# Designing a minibinder for a thioredoxin-related protein

A tyrosine sits on a strand of this target, a thioredoxin-related protein from Arcticibacter, close to a helix lined with leucines. A 72-residue minibinder is modelled across both, with its first and third helices facing the target. Every structure and binding effect described here is a computational prediction, not a measurement.

Target sequence: MMGVRANLTRLYIPMYIFFGWVLISSSGVKAQTRPLDFKNLQDSMTVQPKPVLLLLSTDWCVYCKMQKFQIRRNKKFQKNSAHFYYAEINAEAKEPLKFKGRTYRFLPNGKSSGVHELAVALGKHNGTLAYPTWVIMDKDLNILYRHSGVLAKQDLQLLTESLMKLNK

Starting binder sequence: QEKRRRRKAPDKILAVLAAYMVKEFAKSKGDGGSSKEAKKLKKLSSLASQIAKAAENGEDATPIFKRFLKVL

Folding the sequences together gives this model.
Amino acid sequence: MMGVRANLTRLYIPMYIFFGWVLISSSGVKAQTRPLDFKNLQDSMTVQPKPVLLLLSTDWCVYCKMQKFQIRRNKKFQKNSAHFYYAEINAEAKEPLKFKGRTYRFLPNGKSSGVHELAVALGKHNGTLAYPTWVIMDKDLNILYRHSGVLAKQDLQLLTESLMKLNK
Amino acid sequence: QEKRRRRKAPDKILAVLAAYMVKEFAKSKGDGGSSKEAKKLKKLSSLASQIAKAAENGEDATPIFKRFLKVL
Repeated sequence: MMGVRANLTRLYIPMYIFFGWVLISSSGVKAQTRPLDFKNLQDSMTVQPKPVLLLLSTDWCVYCKMQKFQIRRNKKFQKNSAHFYYAEINAEAKEPLKFKGRTYRFLPNGKSSGVHELAVALGKHNGTLAYPTWVIMDKDLNILYRHSGVLAKQDLQLLTESLMKLNK
Repeated sequence: QEKRRRRKAPDKILAVLAAYMVKEFAKSKGDGGSSKEAKKLKKLSSLASQIAKAAENGEDATPIFKRFLKVL
């Protein structure tokens, strides 16, 4: 019966695994006060496919800043964040971005202006790209809907709650 | 105006989500062998249609969508 004592000693290892699980849950429960870095989105999707809430913004866009501030204070958004990826693209960012096997680049359109090619590809609809624009994608990165403008706190809460229920 | 007619864009989001969720429910349950699952799919599809109609008509889709989530 030496296996029983060794098994009891090894059963304490599940307590260490439980602590590891708690740390992982703490990372997942850590309020998503920061968006997922877009560069990591596709790797994350490979590990665990989830719907994507993508916000297209610029640094000068006041409504974008208001939207981001509201997200940081939206407890239901953060509570449900295990059921979706939240990511941002700065539409004027200069660095290349890879998406679905293609590299997208900043496209100058004047001496000191321009727009990121990926923000246009994902966010332009009805002939324009407005800020902020929400791009809602499914777990296969298909675009479900593009919404120009701010989403109210209650609308975001309902949206993220629905994504949580879908995963159950 | 937009406020008085309820925000059409949020209701359109609810309509798209409901349709997506019906599609995902149908895929995950496979070929409807269960009477309970087939009845649930039928109810969800009906509610998704009502949500889409409310969104098209400028009506508040939120109460119908909340009912959809309770069935889901």

The tyrosine is the target's Y145. Each design below is made from the best binder so far, called the working design, and compared with it. Changes are always to the binder.

## The margins of the site

The binder's E24, on helix 1, rests against the target's L166. Would the E24Y variant bind less well than the working design?

Prediction: Yes, far less well. The tyrosine only grazes the target's K168. Although the binder's Y20 gains a hydrogen bond to the target's D138, packing against the target's L159 and S162 is lost. A bulky ring here may disturb how the helices sit.

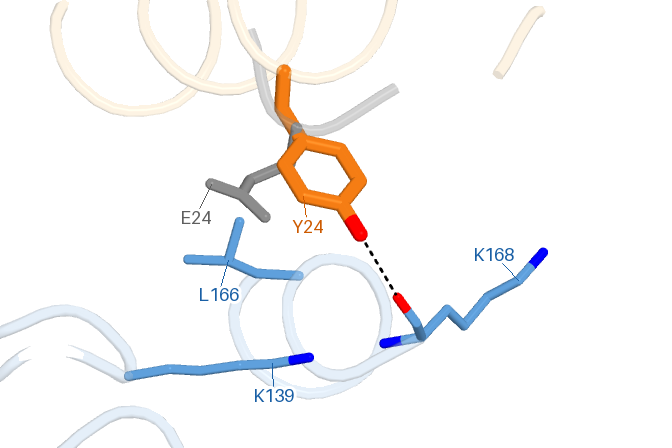
E24Y near the target's K139, L166 and K168, with the old side chain gray, the new one orange and target residues blue. Each close-up shows one of several predicted models, with close polar atoms joined by dashes; the text follows the consensus of the predictions, so the two can differ.

The binder's S45, on helix 2, has no lasting contact with the target. In which direction does S45K shift affinity?

Prediction: Neither; affinity is likely unchanged. The lysine also stays clear of the target, so its charge presumably matters little.

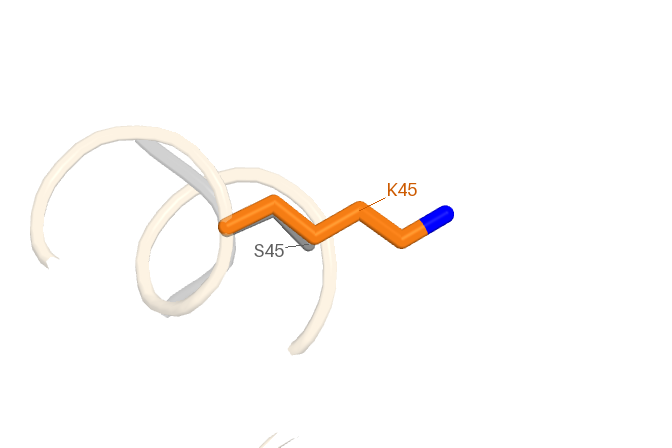
S45K, with no target residue near enough to draw.

The binder's P10, early in helix 1, lies against the target's D155. What does P10N do to recognition?

Prediction: Recognition suffers badly. Asparagine hydrogen-bonds to D155, but the binder's I13 and L17 lose their packing on the target's I136 and L159. A polar bond that competes with water may be poor compensation for those hydrophobic contacts.

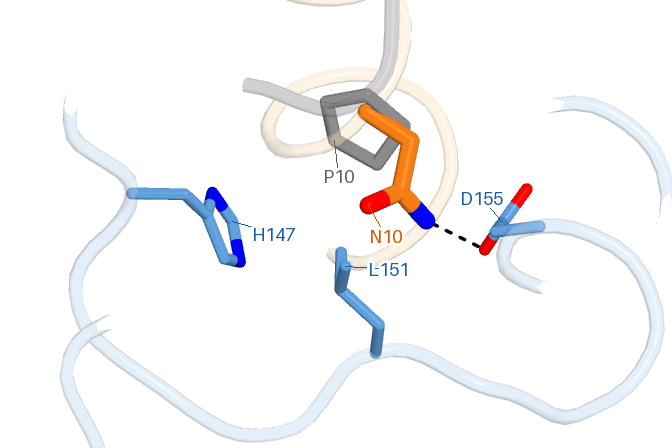
P10N beside the target's H147, L151 and D155.

Back at the binder's E24, which leans on the target's L166, does E24W give better affinity?

Prediction: No, much poorer affinity. Tryptophan keeps the L166 contact, but on helix 3 the binder's F65 leaves the target's L158, and L69 leaves the target's S162. As with tyrosine, a large ring seems to unsettle packing some distance away. Both changes also remove a negative charge that may suit the target's nearby K139.

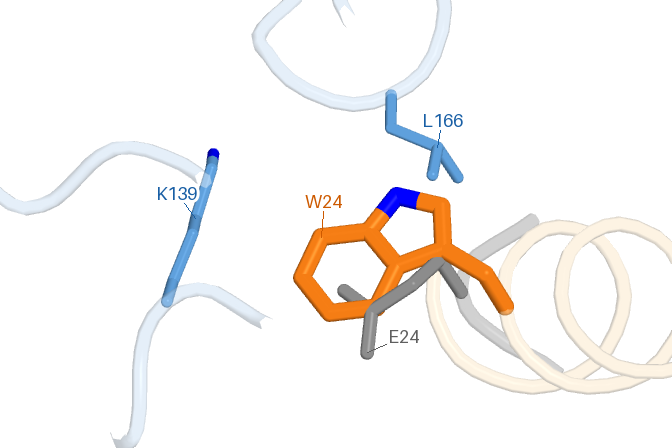
E24W beside the target's K139 and L166.

## The strand face and its surroundings

The binder's I13 nestles among the target's I136, Y145, H147 and L151. How does the I13S variant bind compared with the working design?

Prediction: It binds more weakly. Serine touches only Y145, and the binder shifts, bringing its L14 and L17 onto the target's strands. A small polar side chain probably cannot fill this largely hydrophobic hollow.

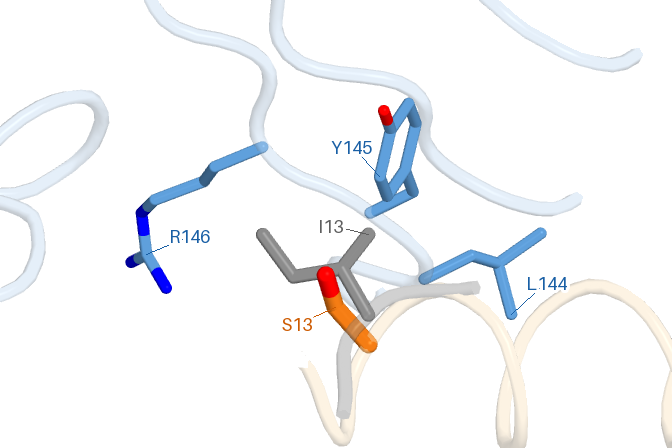
I13S near the target's L144, Y145 and R146, with the old binder laid onto the new pose.

I13V shortens the same side chain in that hollow but keeps it hydrophobic. Would this variant bind less well?

Prediction: Yes, far less well. Valine also keeps only Y145, and the binder's L14 loses the target's L158. Reach appears to matter as well as hydrophobicity, though the contacts do not explain why valine fares worse than serine.

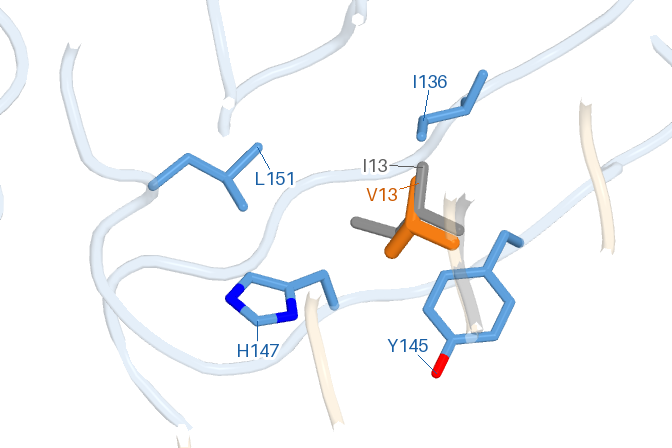
I13V among the target's I136, Y145, H147 and L151.

Along helix 1, the binder's L14 meets the target's L158, L17 meets L159, Y20 meets D138, L144 and L166, and E24 meets L166. Which way do L14T, L17A, Y20L and E24R together shift affinity?

Prediction: Downward; affinity likely drops sharply. No reliable binding arrangement emerges. Shrinking several packing side chains while reversing a charge plausibly removes too much support, but no single change can be blamed.

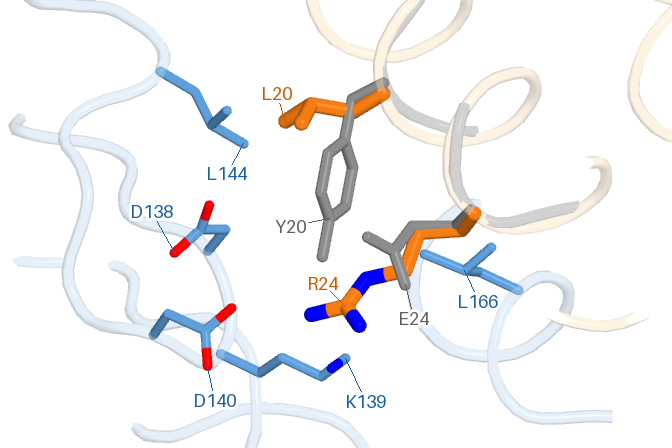
Y20L and E24R near the target's D138, K139, D140, L144 and L166, with the variant laid onto the earlier design's pose.

The binder's V16 lies on the target's L144 and Y145, and E24 on L166. On helix 3, K66 brushes the target's L158, while L69 rests on S162 and K165. How do V16I, E24F, K66H and L69E affect recognition?

Prediction: Recognition suffers greatly, and the binder cannot be placed with confidence. Another ring at 24 and a charge replacing leucine at 69 are both plausible causes, though their effects cannot be separated here.

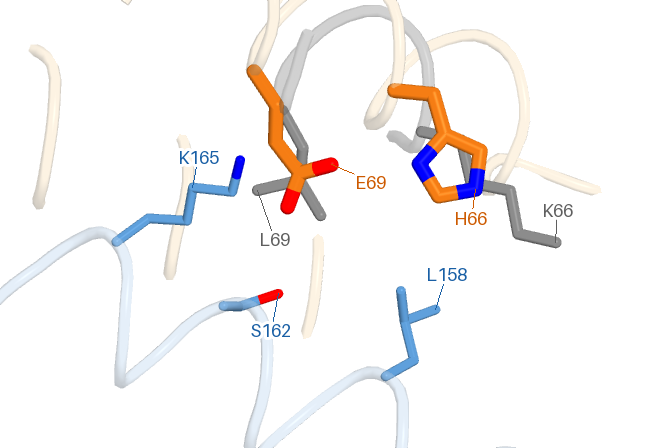
L69E and K66H near the target's L158, S162 and K165.

V16I on its own adds a carbon where the valine meets the target's L144 and Y145. Does it give better affinity?

Prediction: No, poorer affinity. Isoleucine touches the same residues, so the contacts offer no explanation. The space against the strand may simply fit valine better.

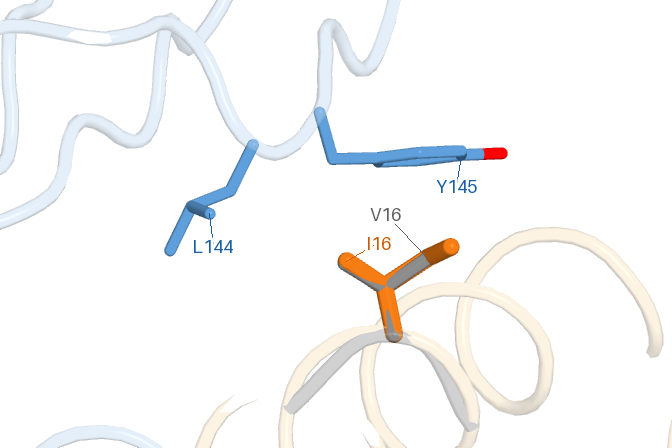
V16I against the target's L144 and Y145.

## Around the target's D155 and L158

The binder's K12 lies along the target's Y145, and L14 on L158. On helix 3, T62 skims L158, while F65 covers L158 and S162. How does a variant with K12E, L14R, T62S and F65H bind by comparison?

Prediction: It binds much more weakly. Yet E12 hydrogen-bonds to Y145, R14 forms a salt bridge with the target's D155, and H65 hydrogen-bonds to S162. Surrounding L158 with more polar side chains may cost more than these bonds return, although no change is isolated.

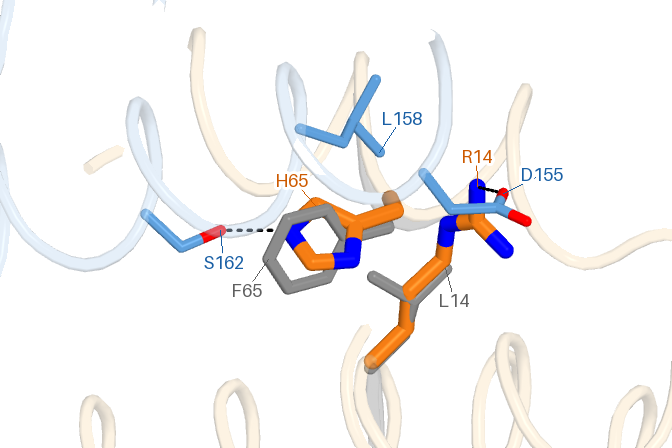
F65H and L14R around the target's D155, L158 and S162.

The binder's R67 is on helix 3 but makes no steady contact with the target. Would the R67K variant bind less well?

Prediction: No, about as well. Lysine preserves the charge and likewise stays off the interface.

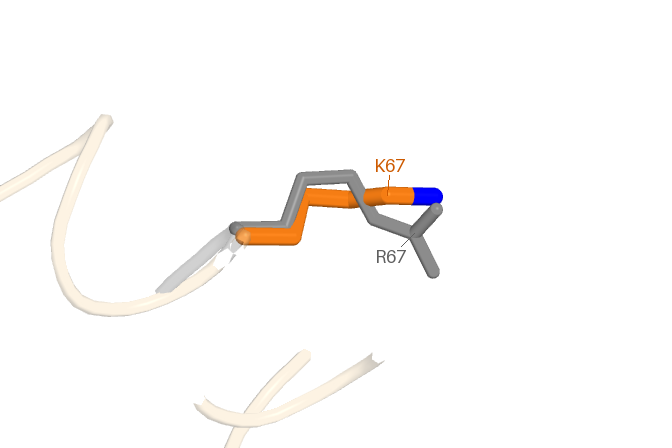
R67K, with no target residue within drawing range.

The binder's L14 sits against the target's L158. In which direction does L14F alone shift affinity?

Prediction: Upward; affinity likely rises, and L14F enters the working design. Phenylalanine spans the target's D155 and L158. The binder's K66 now also packs against L158, and L69 gains a backbone hydrogen bond to the target's K165. A broad nonpolar ring probably covers this helix surface more fully.

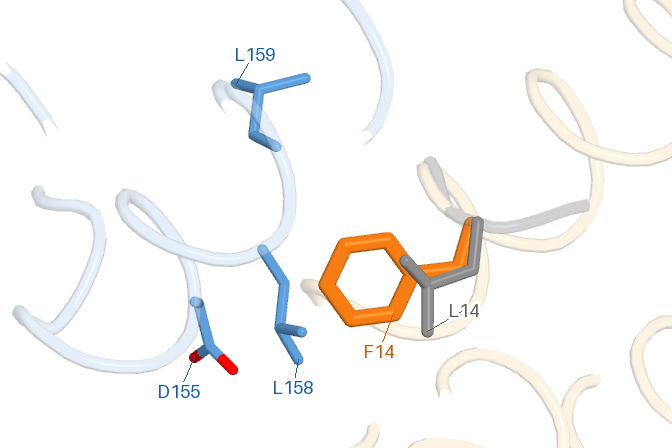
L14F beside the target's D155, L158 and L159.

The binder's K12 runs alongside the target's Y145. What does K12Y do to recognition?

Prediction: Recognition looks essentially the same, so lysine stays. Tyrosine also lies against Y145, suggesting that a ring and lysine's carbon chain serve about equally well.

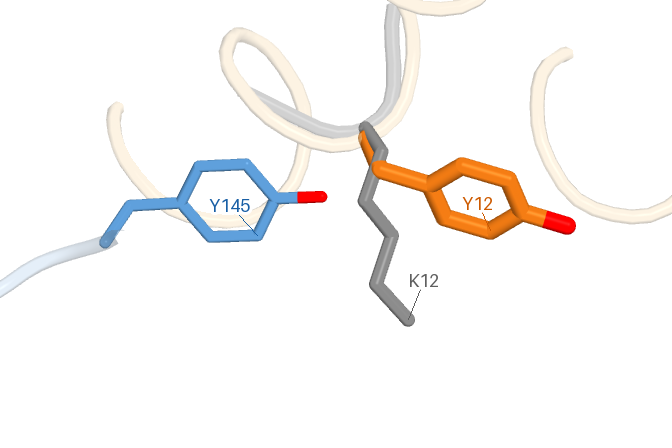
K12Y against the target's Y145.

The binder's R7, early in helix 1, makes only glancing contact with the target's D155. Does R7Q give better affinity?

Prediction: No, about equal affinity, and arginine stays. Glutamine makes no lasting contact, so the original touch probably contributes little in this design.

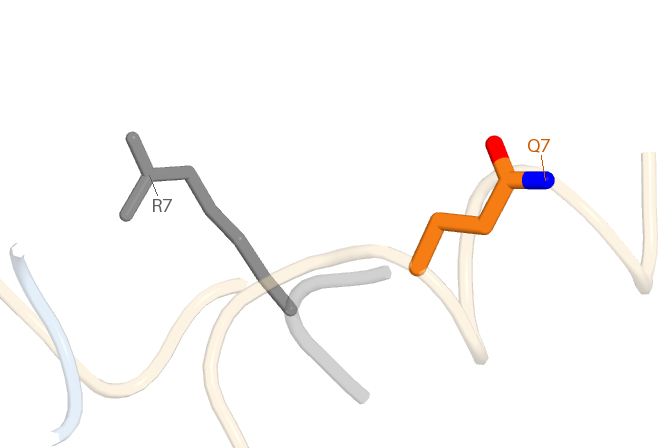
R7Q, with the old binder laid onto the new pose and no target residue close enough to draw.

The binder's P10 still rests on the target's D155. How does the P10I variant bind compared with the working design?

Prediction: It binds more tightly, and P10I is carried forward with L14F. Isoleucine also packs against D155, so the contacts alone do not explain the gain. It may offer more nonpolar surface than either proline or asparagine, while restoring the backbone NH that proline lacks.

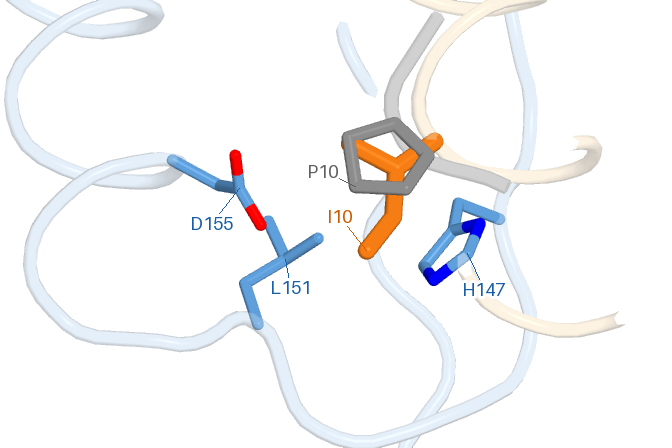
P10I beside the target's H147, L151 and D155.

## Between strand and helix, and farther out

In the working design, the binder's I13 now lies on the target's Y145 and H147, which A9 only grazes. The binder's R6 and K53 have no steady target contact. Would a variant with R6N, A9G, I13M and K53E bind less well?

Prediction: No, it would bind better, and all four changes are kept. M13 reaches the target's I136, Y145 and L159. N6 hydrogen-bonds to H147 and the backbone of the target's V150, G9 makes a backbone hydrogen bond to Y145, and I10 gains packing on H147. E53, on helix 2, stays away from the target. Methionine's length may fill the hollow while glycine allows a closer approach, but the credit belongs to the group.

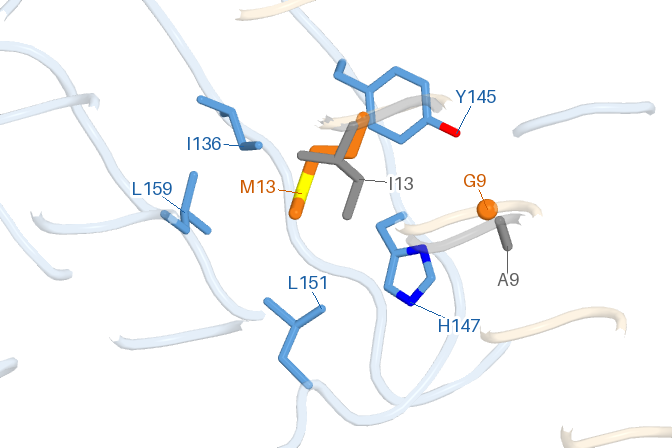
I13M and A9G among the target's I136, Y145, H147, L151 and L159.

The binder's T62 lightly touches the target's D155 and L158. Which way does T62A shift affinity?

Prediction: Neither; affinity is likely unchanged, and threonine stays. Alanine skims the same residues, and the binder's L17 picks up the target's I136 without evident benefit. Position 62 seems peripheral.

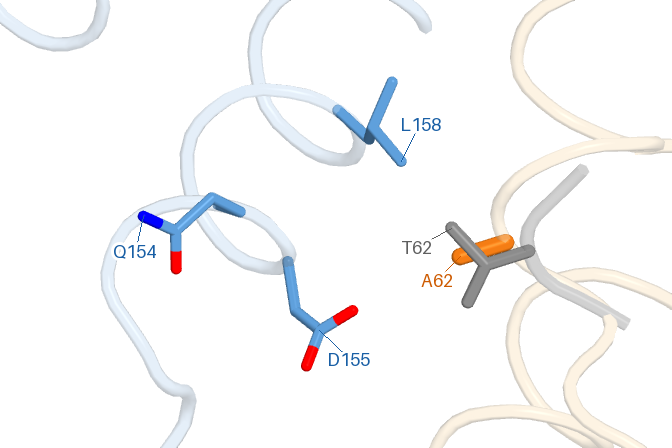
T62A near the target's Q154, D155 and L158.

The binder's K29, far along helix 1, has no persistent target contact. How does K29V affect recognition?

Prediction: Recognition looks essentially the same, so lysine stays. Valine also sits apart from the target, with no surface there to pack against.

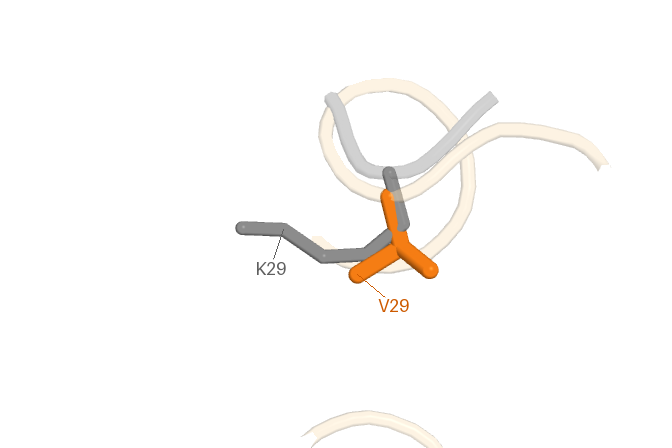
K29V, with no target residue near enough to show.

## What this target wants

The best design carries R6N, A9G, P10I, I13M, L14F and K53E. It is predicted to bind far better than the start, with a confidently modelled interface.

Final binder sequence: QEKRRNRKGIDKMFAVLAAYMVKEFAKSKGDGGSSKEAKKLKKLSSLASQIAEAAENGEDATPIFKRFLKVL

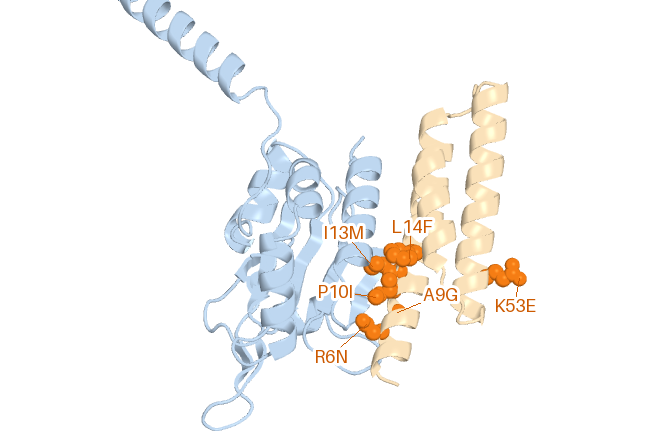
The whole final complex, with the target pale blue, the binder pale orange and side chains that differ from the start as orange spheres.

The predictions favor a hydrophobic face on helix 1 that bridges the target's strands and helix. Binder position 10 suits isoleucine, against the target's H147, L151 and D155, and position 14 suits phenylalanine, over L158. These gains are each supported by a single change. Position 13 appears to need a nonpolar side chain long enough to reach the target's I136, while position 16 prefers valine to isoleucine beside Y145. Methionine at 13, glycine at 9 and asparagine at 6 are favored only as part of a group.

The binder's Y20 against the target's D138, L144 and L166, and its F65 and L69 along the target's helix, persist in the best design, though none is tested alone. Positions 7, 12, 29, 45, 62 and 67 tolerate the single changes tried.

The predictions argue against shortening position 13, replacing E24 with a large aromatic ring, and trading hydrophobic packing for polar bonds around the target's D155 and L158.